The starting design was a 78-residue minibinder modelled against NusG, a bacterial transcription termination and antitermination protein.

Target sequence: MSMKWYVLHTYSGQEEKAIEALKKRLQAYDLLDKLGQALIPVQQVMEAKAGKKVTMDKKLFPGYIIVEMEMDDKIWNIIRGTAGVSGFISAGKKPLPLSDEEVMSIMHQIEVAQDKVSSQVAFEKGDKVRITDGPFFSFTGYIDEVNPVKNTLKVMVTIFGRATPVELSFYQVEKIM

Starting design: NNYNSRYYFRVFNSEGKFLLLRIMLRILKEYKEKGDKEALKELAEEFQKVAARQMKEADEEDKKVLEKLNKEFLEIIQ

Modelled complex:
Amino acid sequence: MSMKWYVLHTYSGQEEKAIEALKKRLQAYDLLDKLGQALIPVQQVMEAKAGKKVTMDKKLFPGYIIVEMEMDDKIWNIIRGTAGVSGFISAGKKPLPLSDEEVMSIMHQIEVAQDKVSSQVAFEKGDKVRITDGPFFSFTGYIDEVNPVKNTLKVMVTIFGRATPVELSFYQVEKIM
Amino acid sequence: NNYNSRYYFRVFNSEGKFLLLRIMLRILKEYKEKGDKEALKELAEEFQKVAARQMKEADEEDKKVLEKLNKEFLEIIQ
């Protein structure tokens, strides 16, 4: 049976504990190899702390986790008995896997995140970049400023023959060799 | 910096931000077609909870997407 992706409902704030409990319970049944990846979607945000703004990860969907796993009635019963898991997105009924389109969206997000981490050792002033997202998609420019606190770049893009500053995140650009 | 969890998966675009709501809409359509009124009602409540949470933090671009998703939601549950 091939693995598929599922959305599980957990108690808000207990997503990590629910994943660990699920892993432990599957291991006790000698079924840990039926679980692939387990993901908690987060978004980077800026928050004020002691008068200083810091970047932190905020859970995008509190009370939800996304898991890659084989599913059958035995595994479903194990999941239902796991501390911190309150059910599936499908109101306690047998879980429905994500569609092929939904899985492709997740895999695309994973691939892009990995590429940006591995290719973003350092963005520096003067680096030439191509814009890969947003209204300036496909334009090229050069980095004028790097803001490591916000994880943003000031990119000078030629628009109508004039250099125009555009603020972009690290994930909206790629270096040009 | 240190991650609190090795399970964190950073989301950076509209496709990822609204993935859960789109999944919920697909499942809502299936429950509507099957006539499962109890499941439809329960998932509809979860959809509204998630959508409202995302609306509170949405910028103007995200608000337009959420409004479109909410219109689709209403069409399903009518």

Binder residues 7 to 11 lay along a target strand, making backbone hydrogen bonds with its I40 and V42. The binder's first helix crossed a largely nonpolar surface that included target V7, F61, Y64 and I89, while its second helix reached target K58, P62, Y64 and A91. All structures here were predicted, and the binding outcomes were computed from their interfaces rather than measured. Each design was compared with the baseline, the best design up to that point.

## Design 1: V50L

Variant V50L was predicted to preserve affinity. In the binder's second helix, valine had rested against target Y64, and the longer leucine met target F61 instead. One aromatic partner was apparently about as good as the other, and new hydrogen bonds from binder E15 and R53 brought no clear gain. The baseline stayed as it was.

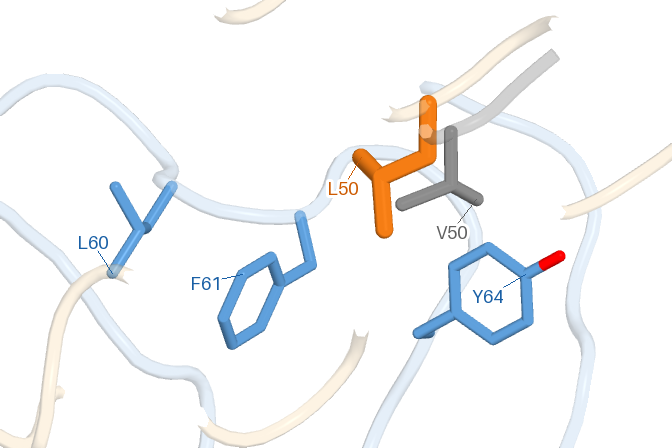
V50L beside target L60, F61 and Y64, with the old side chain gray, the new one orange and target residues blue. Here and below, any dashes link polar atoms that lie close in one sampled model; the text goes by what most predictions agree on, which may be fewer bonds.

## Design 2: Y7V+L20W+I23K

Following Y7V+L20W+I23K, predicted binding fell sharply, and the binder could not be placed reliably. Binder Y7 had lain against target I19 and I40 and hydrogen-bonded to E20 and K23. In the first helix, L20 had met target F61 and Y64, and I23 had met target V7, L98 and E102. Losing the tyrosine while adding bulk and charge at mostly nonpolar sites was plausibly too disruptive, but no single cause could be identified.

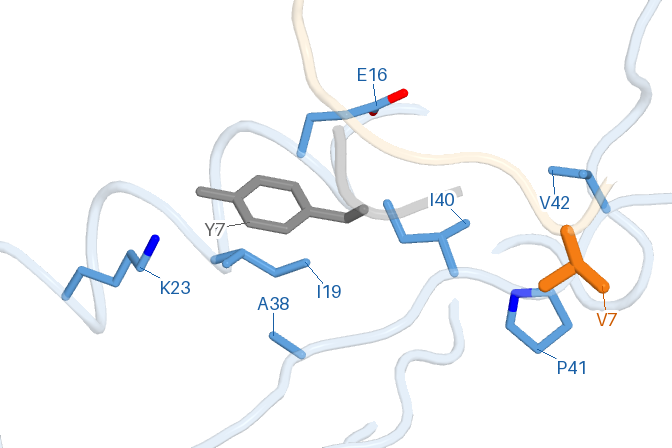
Y7V laid onto the earlier design's pose, near target I19, K23, A38 and I40.

## Design 3: R10Y+Y31A+D36E

In models of the complex, R10Y+Y31A+D36E bound more favorably than the baseline. On the binder strand, Y10 kept the arginine's contacts with target V42 and Q44, and traded its salt bridge to D57 for a hydrogen bond and packing. Binder A31 gave up the tyrosine's hold on target S90 and touched A91, while E36 left a salt bridge with target K93 to lie against A91 and G92. Binder I27 also gained target S90 and A91, suggesting a closer fit along that loop. The credit could not be divided, and all three replacements entered the baseline.

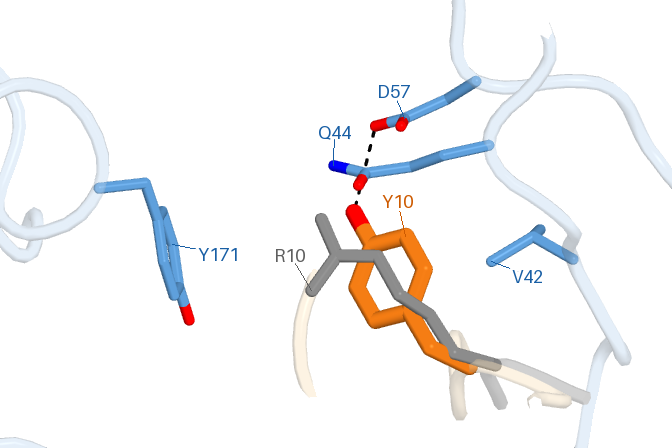
R10Y beside target V42, Q44, D57 and Y171.

## Design 4: Y8L+L19V+R26N

With Y8L+L19V+R26N applied, binding was expected to go down steeply. Binder L8 still met target I40 and V42 but could not hydrogen-bond to E16, and V19 moved from target I106 to F61. In the first helix, R26 had formed a salt bridge with target E102, bonded to the P97 backbone and lain against S99. The short, neutral asparagine kept only a hydrogen bond to E102. These polar losses probably contributed, and the baseline stood.

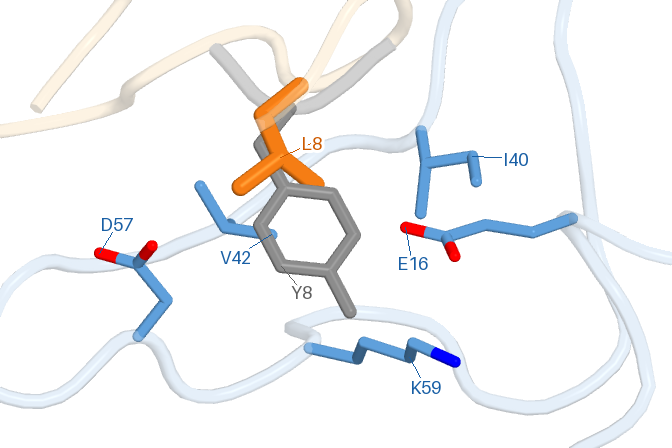
Y8L near target E16, I40, V42, D57 and K59.

## Design 5: N13T+L19H+I23R

Next came N13T+L19H+I23R, which greatly hurt predicted binding. Binder T13 retained the hydrogen bond to target Q109. H19 left target I106 to bond with E102, and R23 lost target V7 while gaining a salt bridge to E102 and a bond to the L96 backbone. Meanwhile, binder R26 lost its bond to target P97, and E15 lost S105. The new polar contacts apparently did not repay the nonpolar packing and established bonds they displaced.

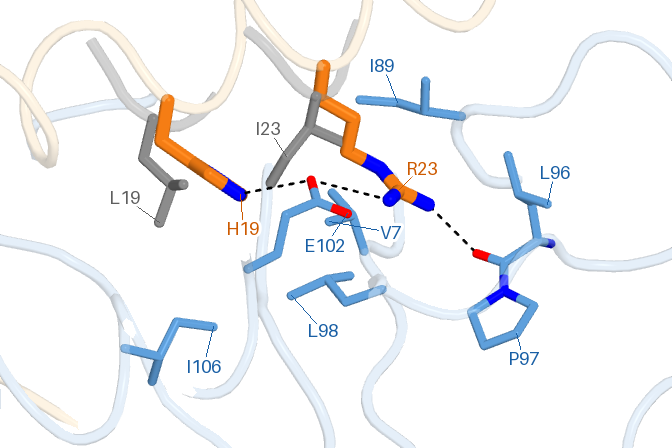
I23R and L19H near target V7, L96, L98, E102 and I106.

## Design 6: F9W+G16W+L20V

Variant F9W+G16W+L20V was predicted to lower affinity substantially. On the binder strand, W9 kept its backbone bonds and added target I66 and I110. Binder G16 had only grazed the target, whereas W16 pressed against its S105 and Q109, and the smaller V20 lost target V7. Binder N13 and E15 lost their hydrogen bonds to those same residues, Q109 and S105, which suggested that the added bulk had crowded them out.

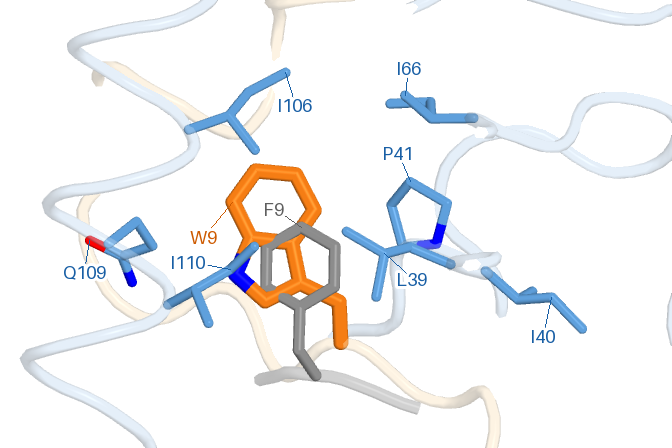
F9W among target L39, P41, I66, Q109 and I110.

## Design 7: Y8F+R26V+A31L

Following Y8F+R26V+A31L, predicted binding was greatly reduced, and no trustworthy placement emerged. Binder F8 lacked the hydroxyl that had bonded to target E16, V26 could not form the salt bridge to target E102, and L31 added bulk where alanine had met target A91. Any of these might have mattered, but the new contacts could not be read.

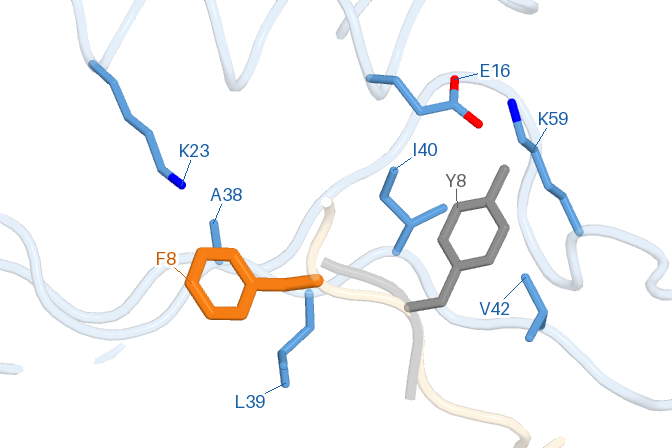
Y8F near target E16, I40, V42 and K59.

## Design 8: Y7R+R26H+A31M

The modelled Y7R+R26H+A31M variant bound far less favorably than the baseline. Binder R7 kept the backbone bond to target I40 and formed a salt bridge with E20, but lost I19 and K23. H26 retained only a hydrogen bond to target E102. M31 merely brushed target S90 and A91, and binder I27 lost both, as though the longer side chain held the helix away from that loop.

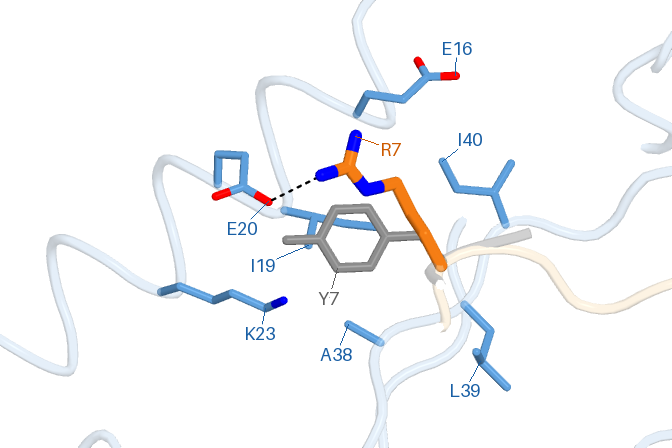
Y7R near target E16, I19, E20, K23 and I40.

## Design 9: F9L

With F9L alone, binding was expected to go up. The leucine preserved the strand's backbone bonds to target I40 and V42 and its contacts with L39 and Q109, while exchanging P41 for I110. A smaller, branched side chain probably fitted better between the target's strand and helix, although the contacts changed too little to establish this. F9L joined the baseline.

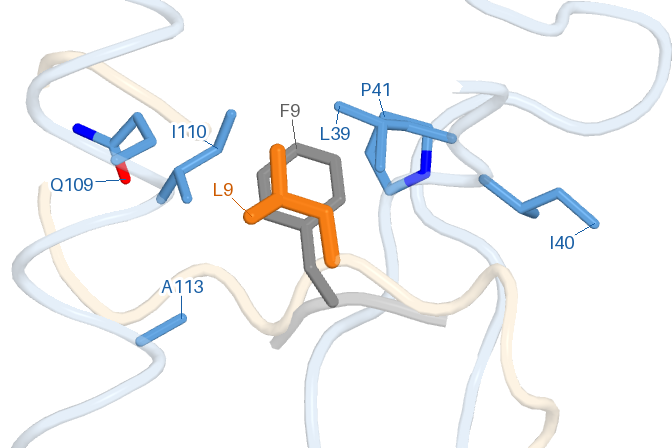
F9L among target L39, P41, Q109 and I110.

## Design 10: F12T+E15P+V50A

F12T+E15P+V50A hurt predicted binding. Binder F12 had lain against target A113 and K116, whereas threonine hydrogen-bonded to K116 and touched Y171. Near the start of the first helix, proline could not replace the bonds from binder E15 to target S105 and Q109, and A50 no longer reached target Y64. With two positions disengaged, the threonine's new contacts seemed insufficient.

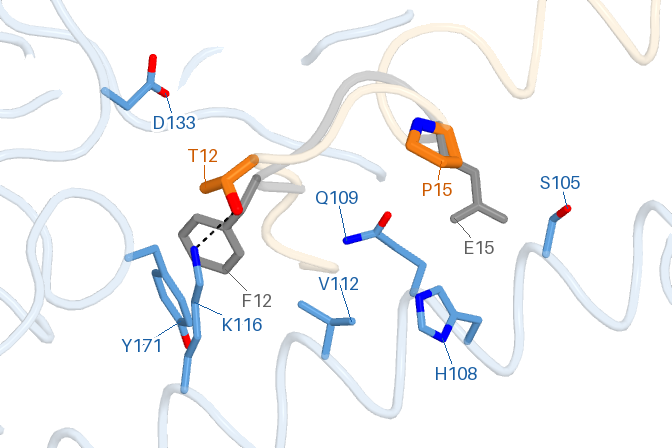
F12T and E15P near target S105, Q109, K116 and Y171.

## Design 11: S5N

Variant S5N was classed as preserving predicted affinity. The serine, in the binder's opening loop, had made no consistent contact, and asparagine only skimmed target D57. The position seemed too peripheral for this small polar change to matter, and it was not carried forward.

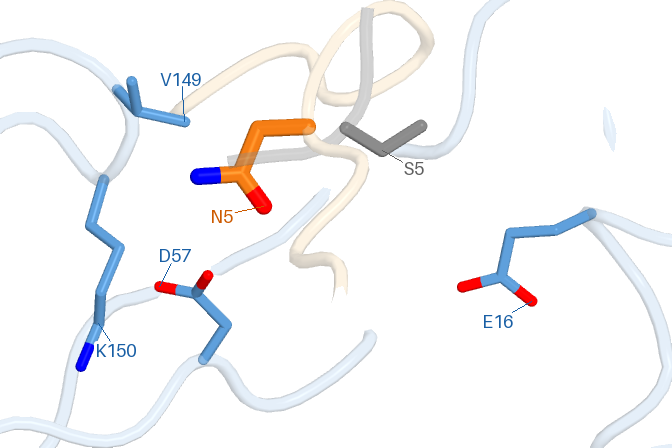
S5N with target E16, D57, V149 and K150.

## Design 12: D59N

Following D59N, predicted binding was essentially unaltered. Neither side chain at this binder loop position engaged the target consistently, so removing the charge had no evident partner to affect. The baseline kept its aspartate.

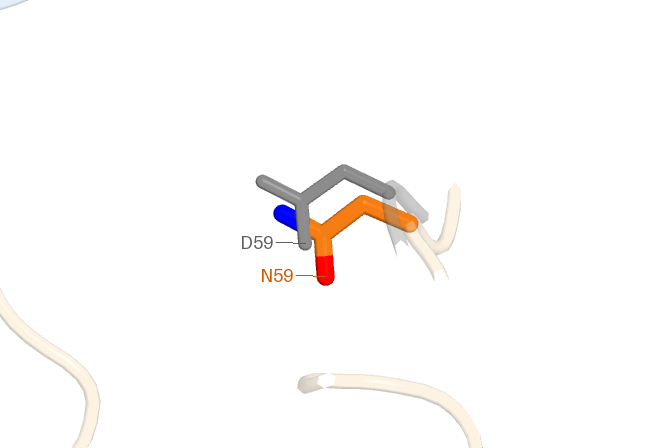
D59N, with no target residue close enough to be drawn.

## Design 13: E15V+I27N+E30D

In the computed complex, E15V+I27N+E30D bound less favorably than the baseline. Binder V15 lost the hydrogen bonds to target S105 and Q109. I27 had nestled against target I89, S90, A91 and L96, which the polar asparagine only grazed. The shorter D30 kept target L96 but lost A91, as did binder A31. The first helix appeared to have loosened at both ends.

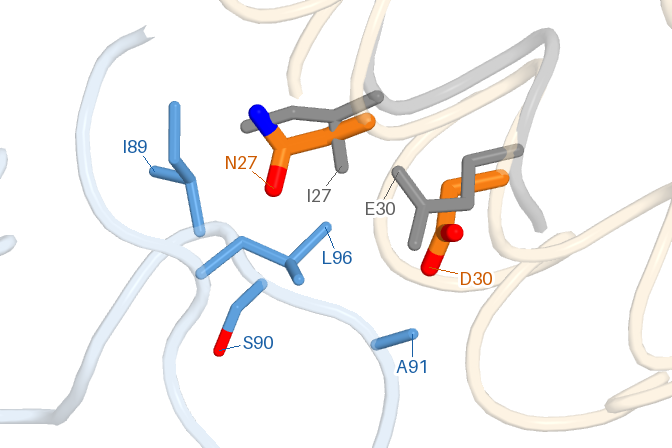
I27N and E30D beside target I89, S90, A91 and L96.

## Design 14: G16T+K17M+L20F

With G16T+K17M+L20F applied, binding was expected to drop considerably. Binder T16 hydrogen-bonded to target Q109, M17 settled against target F61, and F20 kept F61 while exchanging Y64 for P41. However, binder L9 and N13 lost their contacts with target Q109, and E15 lost its bond to S105. The pattern echoed the design containing G16W and suggested that position 16 had little room, though neither replacement was tested alone.

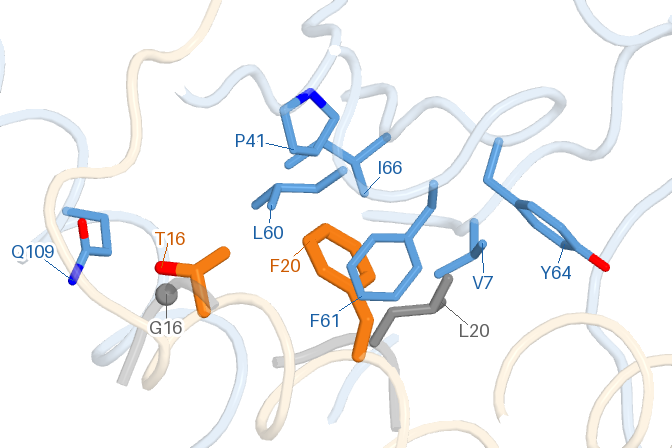
L20F and G16T near target P41, F61, Y64 and Q109.

## Design 15: M24I+R26F+I27L

Then came M24I+R26F+I27L, which hurt predicted binding severely. Binder I24 lost the methionine's contact with target Y64. F26 lay against target L98 and S99 but gave up the E102 salt bridge and the P97 backbone bond. L27 retained target S90 and L96 while losing I89 and A91. Nonpolar character alone was apparently not enough along this helix, where shape and charge also seemed to count.

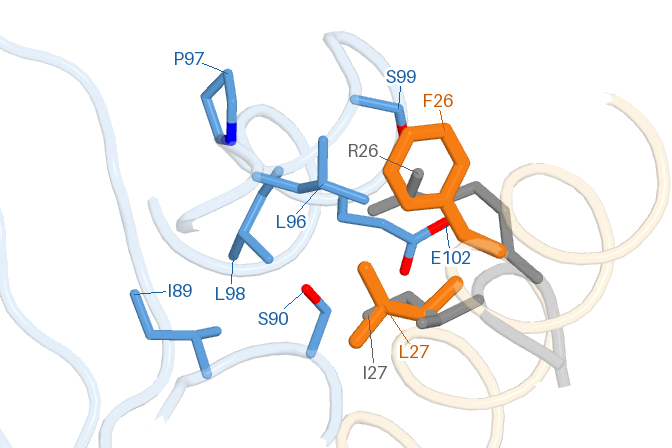
R26F and I27L near target I89, S90, L96, P97, S99 and E102.

## Design 16: V11P

Variant V11P was predicted to be strongly affinity-lowering. Just past the binder strand, valine had made a backbone hydrogen bond with target V42 and touched L60. Proline lost both and met target Y171 as the binder shifted, and binder Y7 lost its hold on target I19 and E20. Proline has no backbone NH and restricts the chain's shape, so it probably disrupted the strand pairing.

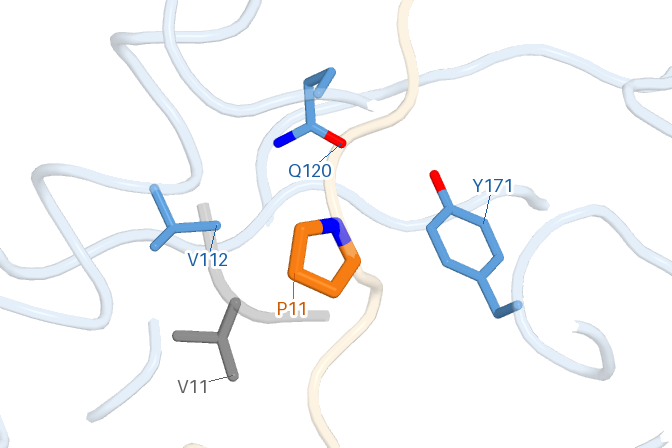
V11P with target V112, Q120 and Y171, the old binder laid onto the new pose.

## What the predictions favored

The best design was design 9, which carried F9L+R10Y+Y31A+D36E. It was predicted to bind far better than the start, and its interface was modelled with confidence.

Final design: NNYNSRYYLYVFNSEGKFLLLRIMLRILKEAKEKGEKEALKELAEEFQKVAARQMKEADEEDKKVLEKLNKEFLEIIQ

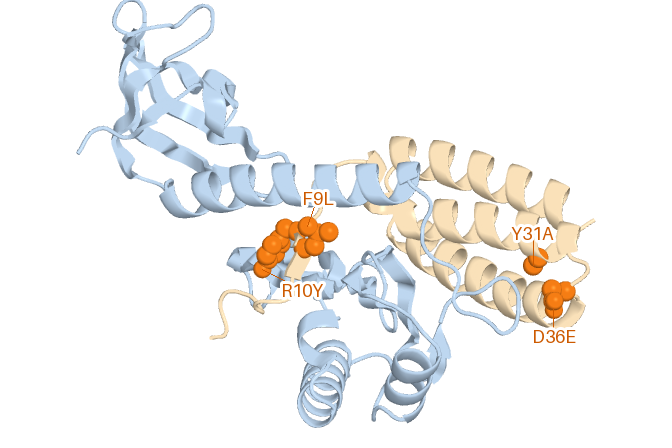
The whole final complex, with the target pale blue, the binder pale orange and side chains that differ from the start shown as orange spheres.

The predictions favored unbroken backbone pairing between binder residues 7 to 11 and target I40 and V42. Single replacements gave the clearest evidence: leucine was preferred to phenylalanine at binder position 9, proline was disfavored at 11, and modest changes at 5, 50 and 59 made little difference.

The remaining preferences were inferred from combined replacements. Tyrosines at binder positions 7, 8 and 10 offered both packing and hydrogen bonds, to target E20 and K23, E16, and D57 respectively, while F12 covered target A113 and K116. Binder N13 and E15 supplied polar partners for target Q109 and S105, with glycine at 16 leaving them room. Aliphatic L20, I23, M24 and I27 suited the target's nonpolar surface around V7, F61, Y64, I89 and L96. A long, positive R26 reached target E102 and the P97 backbone, and a small A31, together with E30 and E36, fitted against target A91.

The models argued against adding bulk at binder positions 16 and 31, changing the size of L20, placing polar or charged groups at 19, 23 and 27, and giving up the hydrogen bonds of Y7, Y8, E15 or R26. New contacts often failed to improve predicted binding when they came at the expense of these established ones.